The target was DUF4843 domain-containing protein.

Target sequence: MNPYHLIFILLTSCVCISCRPVEDENNHNNITFYNGTGTALYIAQDTKYPDTTITDLGVLNQPKIYKVEAYSFNYEALSLHPHDTYEMTFKGYKGNKIIPSDTLMVFVFDAEKLEKRDSHVKYSLLVRYDLSLKDLQKNNWTLTYPPTESMKTIKMWPKIR

Starting minibinder sequence: MSRRERLRRVRRKFRRILESAPRISREMFAEASSEEDKAEAIIKILKMWINFYKQYRKELEKV

Modelled complex:
Amino acid sequence: MNPYHLIFILLTSCVCISCRPVEDENNHNNITFYNGTGTALYIAQDTKYPDTTITDLGVLNQPKIYKVEAYSFNYEALSLHPHDTYEMTFKGYKGNKIIPSDTLMVFVFDAEKLEKRDSHVKYSLLVRYDLSLKDLQKNNWTLTYPPTESMKTIKMWPKIR
Amino acid sequence: MSRRERLRRVRRKFRRILESAPRISREMFAEASSEEDKAEAIIKILKMWINFYKQYRKELEKV
């Protein structure tokens, strides 16, 4: 037996680094967002639906708003604390991270209007998406602005034409 | 955390974009009705992929 054959067998055996996918279709920690416009946006999430107040922009694990540049993705702004999943948060499992109305709000703002020193943040709102878990699953945990055709069944304010 | 693990995290972060971007592209193009609107949709789709590459490269540089 040629020793090079044994070495190649060992190397090919060790080359299989393929592990199970880290995420699966039922365990999501973040929502991807795409800005399909030529201007910057800000996005935020909030769980207090039907309270649609914008004053604090409180969110799960993320009490901030995040900027998304023109024609760019964001994969961090709409996320949870490490080890939390949206699936469990919608169900009310894992303690206090409950979405009590089965609705996650995602707010999308015009960045130029929001960055001006304007006490009326509501005038910069372009859309609020009122999302169920099924809405997220249907859209493969990816949202856009403007909304895509597959997003047209999502409850929105203001309503699309 | 090792460099290999940091690379895995970056790849995982961008994997969903790779799964979603073709669908977003098809929907953008399908919504365009005129030849002018189709040309504009193609430009926006190219910008999306260019910016995806820029974002991915920027994240790799942090590793």

Every structure and binding outcome described here was computed rather than measured.

## Variant 1: Lys47Leu

Lys47Leu was likely a wash for predicted binding. Lys47, on the binder's second helix, rested against target Tyr71, and leucine did the same. Both side chains can offer a hydrocarbon surface to an aromatic ring, so the positive charge probably contributed little. The starting design remained the incumbent, the best design so far and the basis for the next swap.

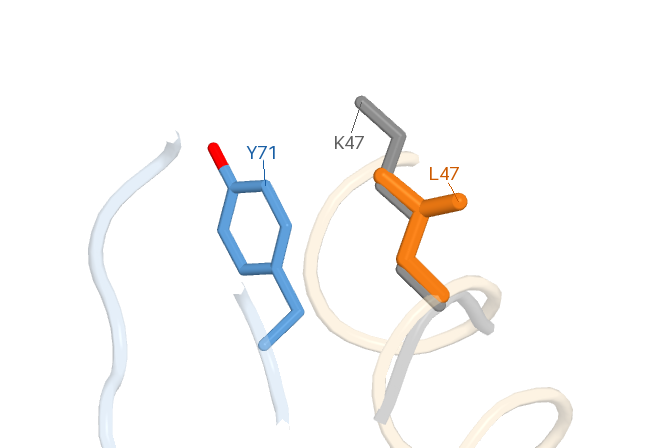
Lys47Leu beside target Tyr71, with the old side chain in gray, the new one in orange and the target in blue. Dashes in these pictures mark polar contacts in a single prediction; a bond that most other predictions lack is treated as absent in the text.

## Variant 2: Ile24Thr

Ile24Thr seemed to hurt predicted binding. From the binder's first helix, Ile24 reached target Tyr34, Phe73 and Thr144, whereas threonine kept only Tyr34. Nearby, binder Arg23 and Glu27 lost hydrogen bonds to target Ser150 and the Glu149 backbone, respectively. A smaller, more polar side chain probably covered this largely aromatic patch less well, and new packing elsewhere did not make up the difference.

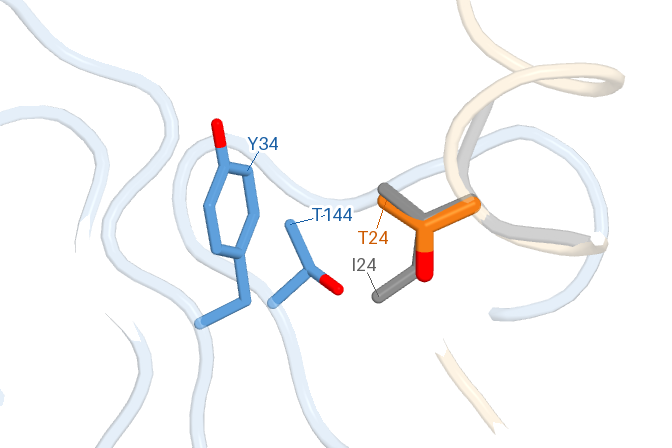
Ile24Thr with target Tyr34 and Thr144.

## Variant 3: Arg16Lys

In terms of modelled binding, Arg16Lys was neither a gain nor a loss relative to the incumbent. Arg16, on the first helix, hydrogen-bonded to both the side chain and the backbone of target Asn30 and lay against Asn30 and Trp141. Lysine retained the positive charge but, of these contacts, only the backbone bond. The additional contacts offered by arginine's broad guanidinium group thus appeared dispensable.

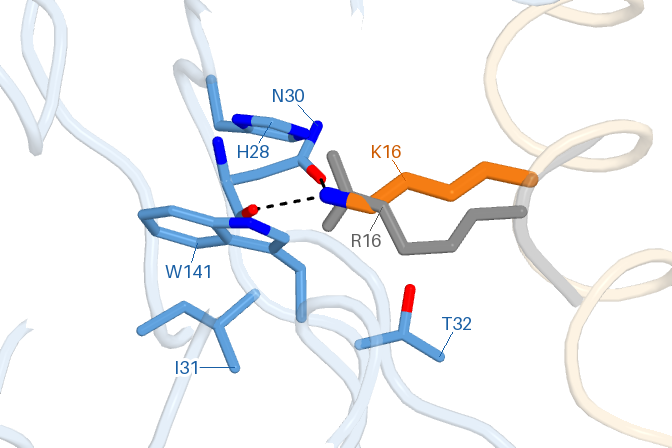
Arg16Lys among target His28, Asn30, Ile31, Thr32 and Trp141.

## Variant 4: Arg23Ser + Glu27Thr + Met48Ile

Arg23Ser + Glu27Thr + Met48Ile was predicted to be a major setback. On the incumbent's first helix, Arg23 hydrogen-bonded to target Asn139 and Ser150, and Glu27 to target Thr148 and Glu149. On the second, Met48 lay against target Tyr34 and Phe73. The variant could not be placed reliably on the target, leaving its contacts unknown. Each swap shortened a side chain's reach, but none could be blamed individually.

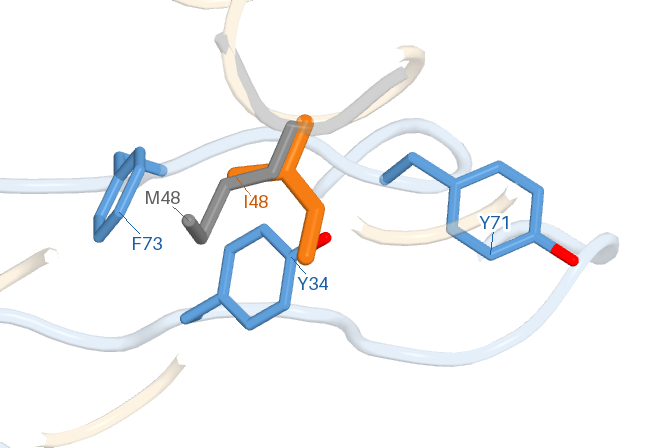
Met48Ile overlaid on the incumbent's pose, with target Tyr34, Tyr71 and Phe73.

## Variant 5: Glu31His

Glu31His seemed binding-neutral in the predictions. Glu31, on the first helix, sat close to another negative charge, target Glu149, which histidine only grazed. Removing the likely repulsion brought no net benefit, perhaps because it was weak to begin with. Other changes may also have cancelled out: the binder's second helix gained contact with target Tyr4 and Ile7, while binder Glu27 lost its hydrogen bond to target Thr148.

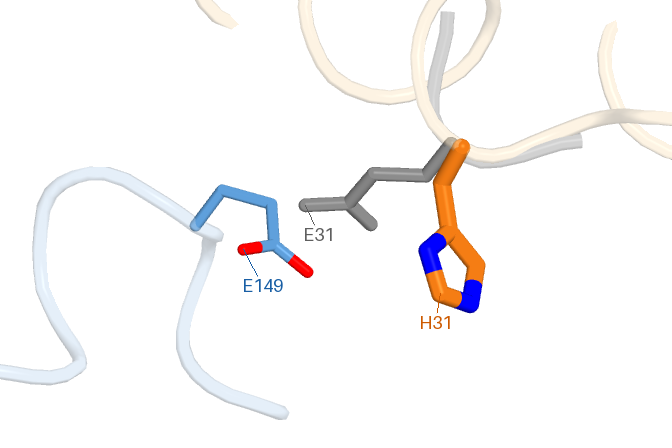
Glu31His beside target Glu149.

## Variant 6: Arg23Tyr

For computed binding, Arg23Tyr was a long step backward from the incumbent. Arginine had donated hydrogen bonds to target Ser150 and the backbone of Asn139, while tyrosine found no lasting partner. Binder Arg16 also lost contacts with target Asn30 and Trp141. The rigid, bulky ring may have suited this polar site poorly and shifted the first helix, although this swap could not separate the cost of adding tyrosine from that of removing arginine.

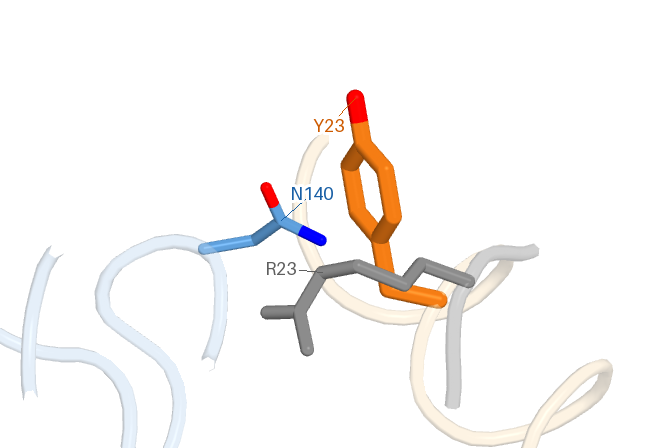
Arg23Tyr near target Asn140.

## Variant 7: Glu19Asp + Arg23Glu + Gln55Glu

Glu19Asp + Arg23Glu + Gln55Glu was likely a setback for predicted binding. Binder position 19 stayed peripheral, brushing target Asn140 before and Arg20, Pro21 and Val22 afterward. Glu23 lost arginine's hydrogen bonds, and Glu55, on the second helix, lost glutamine's bond to the backbone of target Phe73. A charged carboxylate cannot donate hydrogen bonds, which may explain these lost contacts, but each swap's share of the outcome remained unresolved.

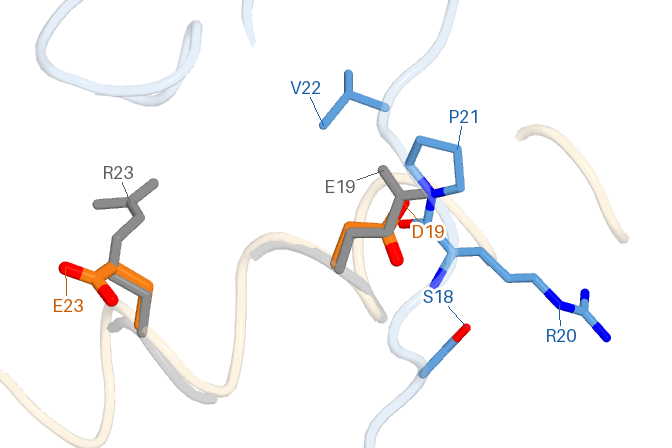
Glu19Asp + Arg23Glu with target Ser18, Arg20, Pro21 and Val22.

## Variant 8: Ile24His + Glu31Lys + Glu59Met

Ile24His + Glu31Lys + Glu59Met seemed to hurt modelled binding badly. No trustworthy arrangement of the complex emerged. In the incumbent, Glu31 and Glu59 sat near target Glu149 and Glu76, respectively, so replacing them could in principle have eased repulsion. Histidine, however, put a polar ring where binder Ile24 had met target Tyr34, Phe73 and Thr144. That made it a plausible culprit, consistent with Ile24Thr, though it was not tested alone.

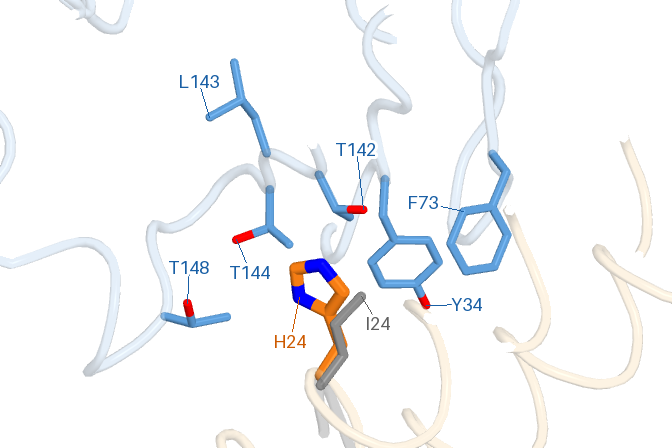
Ile24His overlaid on the incumbent's pose, with target residues including Tyr34, Phe73 and Thr144.

## Variant 9: Lys44Tyr

In terms of predicted binding, Lys44Tyr fell far behind the incumbent. Lys44, on the second helix, had lain against target Tyr71. Aromatic rings can stack well, but only with suitable spacing and orientation, and this site may have needed a slimmer, more flexible or positively charged side chain. The variant's placement was too uncertain for contacts to settle the question.

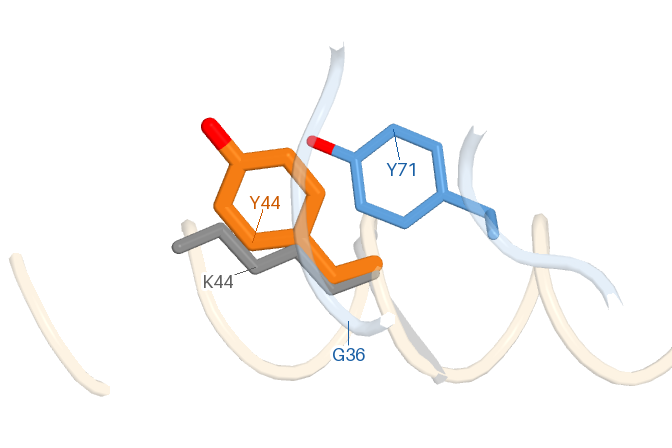
Lys44Tyr overlaid on the incumbent's pose, with target Gly36 and Tyr71.

## Variant 10: Met48Val

Met48Val was likely a severe setback, according to the predictions. Methionine's long, flexible chain had reached from the second helix to target Tyr34 and Phe73, and with valine there was no dependable model of the complex. Valine is shorter, branches next to the backbone and is less comfortable in a helix. The similar result for the variant containing Met48Ile fitted the inference that this position needed unbranched reach as well as hydrophobicity.

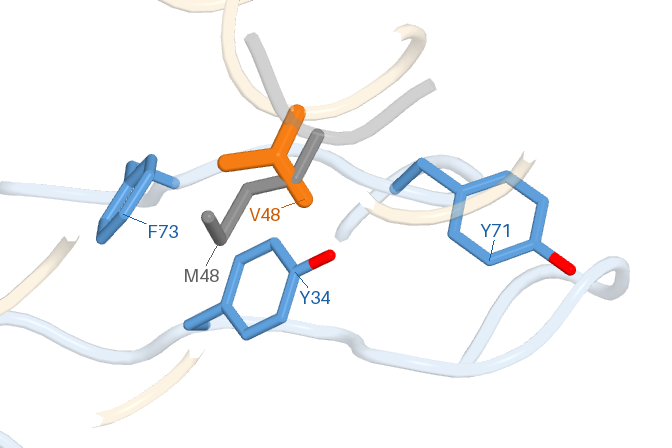
Met48Val with target Tyr34, Tyr71 and Phe73.

## Variant 11: Glu59Asp

Glu59Asp seemed to leave computed binding about where it was. Glu59, late in the second helix, touched target Tyr75 but also lay near the like-charged target Glu76. The shorter aspartate made no consistent contact. Either the lost packing and the eased repulsion offset each other, or this position mattered little.

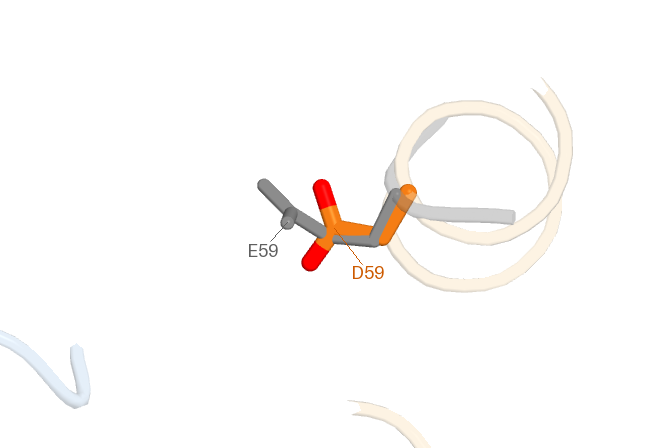
Glu59Asp, with no target residue near enough to be drawn.

## Variant 12: Pro22Phe

For predicted binding, Pro22Phe was a large improvement over the incumbent. Pro22, within the first helix, had no stable contact with the target, whereas phenylalanine settled against Thr12 in the target's hydrophobic N-terminal helix. Binder Tyr53 also met target Val15, and binder Arg23 gained a hydrogen bond to the backbone of target Lys138, although binder Arg16 lost contacts with target Asn30 and Trp141.

The swap may have helped in two ways. Proline lacks the backbone amide hydrogen needed for regular helical bonding, so removing it could have steadied the helix, while the new ring supplied a broad nonpolar surface. This variant became the incumbent.

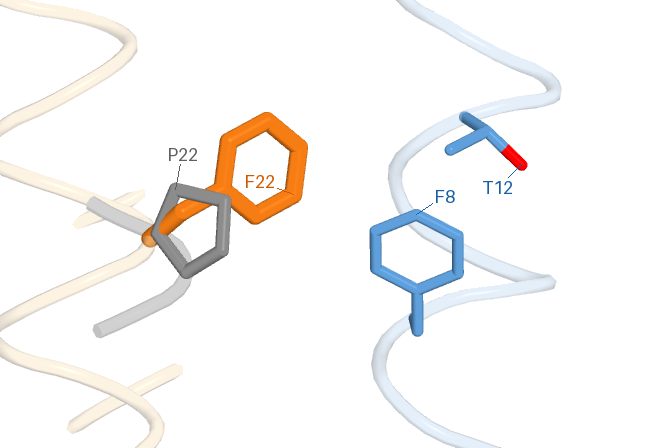
Pro22Phe with target Phe8 and Thr12.

## Variant 13: Lys47Leu + Lys62Glu + Val63Ile

Lys47Leu + Lys62Glu + Val63Ile was likely an improvement in modelled binding. Leu47 kept lysine's contact with target Tyr71, and positions 62 and 63, at the binder's C-terminus, had no regular target partner before or after. Elsewhere, gains included a salt bridge from binder Lys13 to target Glu76, and losses included the packing of binder Tyr53 against target Val15.

The swapped residues' own contacts did not explain the result. Lys47Leu had been neutral in the starting design, so an indirect or combined effect was plausible. All three swaps joined Pro22Phe in the new incumbent.

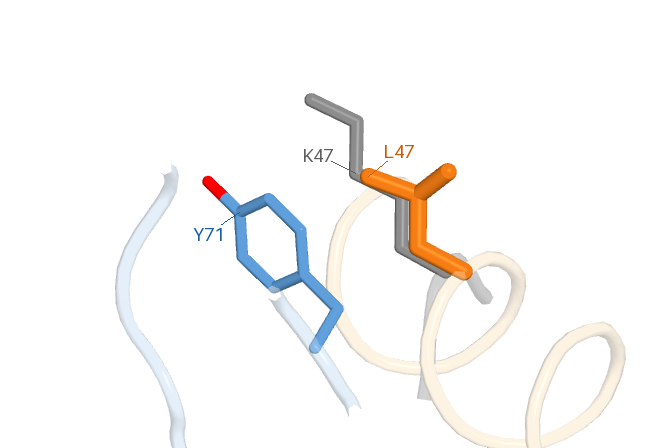
Lys47Leu beside target Tyr71.

## Variant 14: Lys13Arg + Ala21Leu + Asn51Gln

Lys13Arg + Ala21Leu + Asn51Gln seemed to weaken predicted binding sharply. On the first helix, Arg13 still touched target Tyr75 but lacked the salt bridge to Glu76, and Leu21 met target Phe73 as alanine had. On the second, Gln51 stayed against target Tyr71 but lost the hydrogen bond to its backbone. Every swap enlarged a side chain, possibly misaligning polar groups or crowding the interface. Even chemically conservative swaps did not preserve the geometry, though no single one was shown to be responsible.

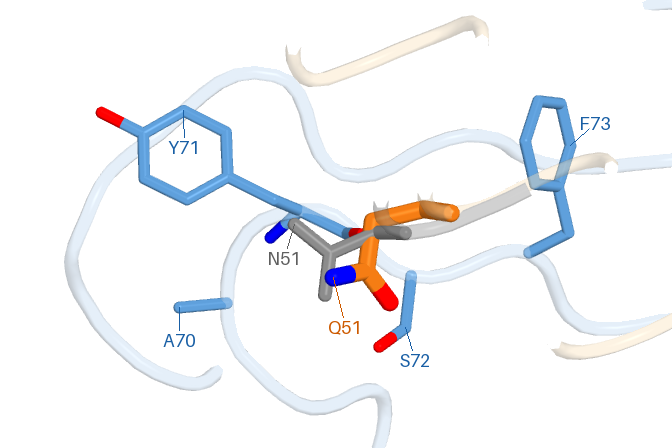
Asn51Gln with target Ala70, Tyr71, Ser72 and Phe73.

## Variant 15: Arg15Val + Ala21Ile + Ser25Phe

In terms of computed binding, Arg15Val + Ala21Ile + Ser25Phe was a big step backward from the incumbent. Along the first helix, Arg15 had only skimmed target Arg20, while the small Ala21 and Ser25 sat against target Phe73 and Phe8, respectively. The variant yielded no convincing bound structure. Extra bulk at those close contacts may have held the proteins apart, and the branched valine and isoleucine may also have weakened the helix.

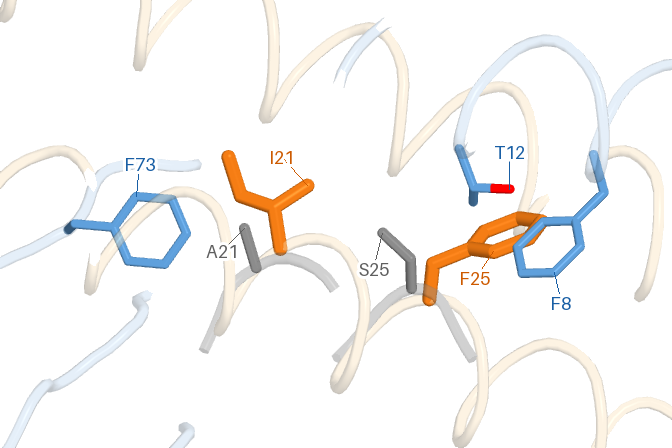
Ala21Ile + Ser25Phe overlaid on the incumbent's pose, with target Phe8, Thr12 and Phe73.

## Variant 16: Arg15Trp + Arg23Leu + Glu35Leu

Arg15Trp + Arg23Leu + Glu35Leu was predicted to be a wash. Trp15 replaced a glancing contact with target Arg20 by packing against Cys19. Leu23 gave up hydrogen bonds to target Lys138, Asn139 and Ser150 and leaned on Thr142 instead. Leu35, on the second helix, lost glutamate's contact with target Tyr4. The new packing may have balanced the losses, or the lost contacts may have been worth little.

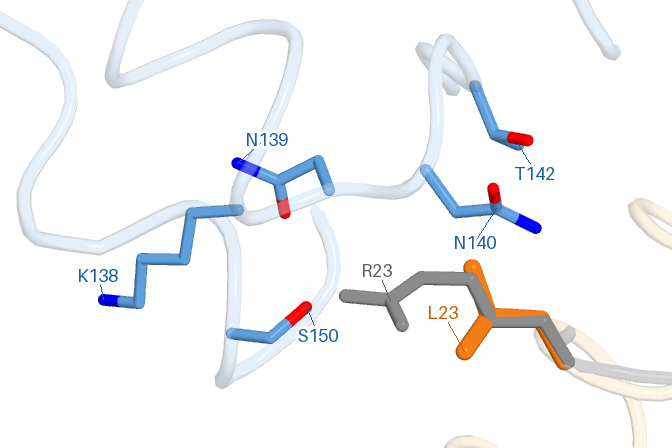
Arg23Leu among target Lys138, Asn139, Asn140, Thr142 and Ser150.

## Variant 17: Arg23Ala

Arg23Ala seemed neutral for modelled binding. Alanine kept none of arginine's contacts with target Lys138, Asn139, Asn140 and Ser150, although binder Glu27 gained contacts with target Glu149 and Ser150. Arginine's extensive network was therefore apparently optional in this incumbent. The earlier cost of Arg23Tyr might have reflected the ring itself, or a greater reliance on arginine before Pro22Phe and the later swaps were adopted.

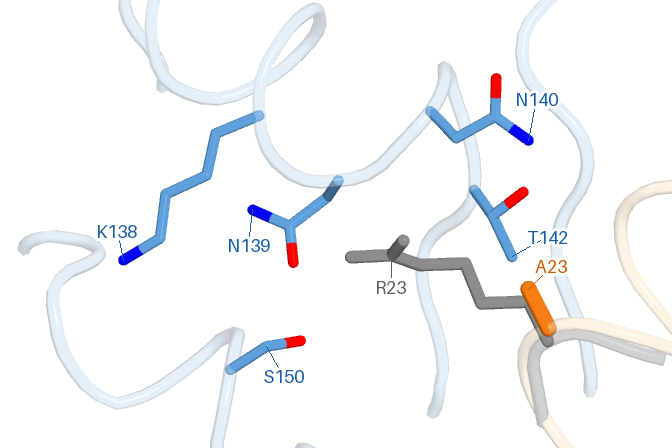
Arg23Ala among target Lys138, Asn139, Asn140, Thr142 and Ser150.

## Variant 18: Arg23Ser + Glu27Gln + Leu46Phe

For expected binding, Arg23Ser + Glu27Gln + Leu46Phe was neither ahead of nor behind the incumbent. Ser23 lost arginine's contacts, as alanine had. Gln27 preserved glutamate's hydrogen bonds to target Thr148 and Ser150, suggesting that reach and polarity mattered more there than charge. On the second helix, Phe46 only brushed target Leu11, where leucine had packed. None of these swaps was carried forward.

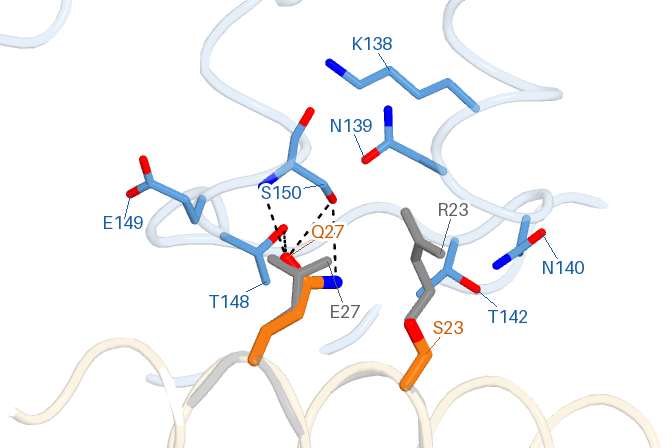
Arg23Ser + Glu27Gln with target residues including Asn139, Thr148 and Ser150.

## The best design and the target's preferences

The best design overall was variant 13, carrying Pro22Phe + Lys47Leu + Lys62Glu + Val63Ile. It was predicted to bind far better than the starting design, and its interface was modelled with confidence.

Final sequence: MSRRERLRRVRRKFRRILESAFRISREMFAEASSEEDKAEAIIKILLMWINFYKQYRKELEEI

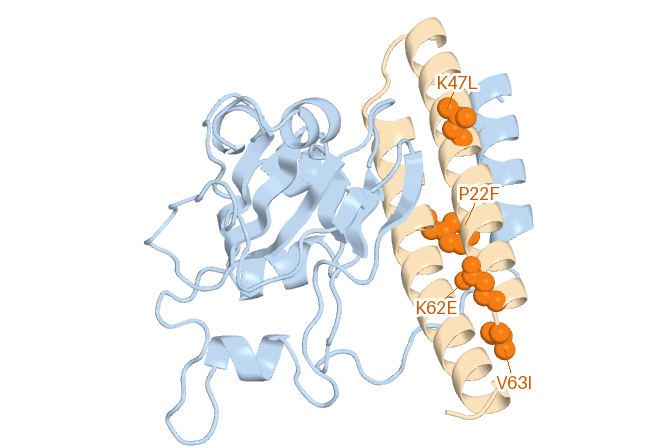
The whole final complex, with the target in pale blue, the binder in pale orange and the side chains changed from the start as orange spheres.

The predictions favored a binder that covered two largely nonpolar surfaces. At target Tyr34 and Phe73, they preferred a hydrophobic isoleucine at binder position 24 and a long, flexible methionine at 48. Along the target's N-terminal helix, they strongly preferred phenylalanine to proline at binder position 22, where the ring finally met target Thr12, Val15 and Cys16. Binder Phe29, Ile42, Ile45 and Trp49 also lined that helix but were never varied.

Around these surfaces, the predictions favored lysine over tyrosine at binder position 44, while position 47 accepted lysine or leucine. Combined swaps gave weaker support for keeping binder Ala21 and Ser25 small, Lys13 paired with target Glu76, Asn51 and Gln55 bonded to the target backbone, and a long polar side chain at position 27. Binder positions 16, 31 and 59 tolerated the single swaps tried, and position 23 accepted alanine in the final background.

The clearest things to avoid, by these predictions, were threonine at binder position 24, valine at 48, tyrosine at 23 or 44, and proline at 22.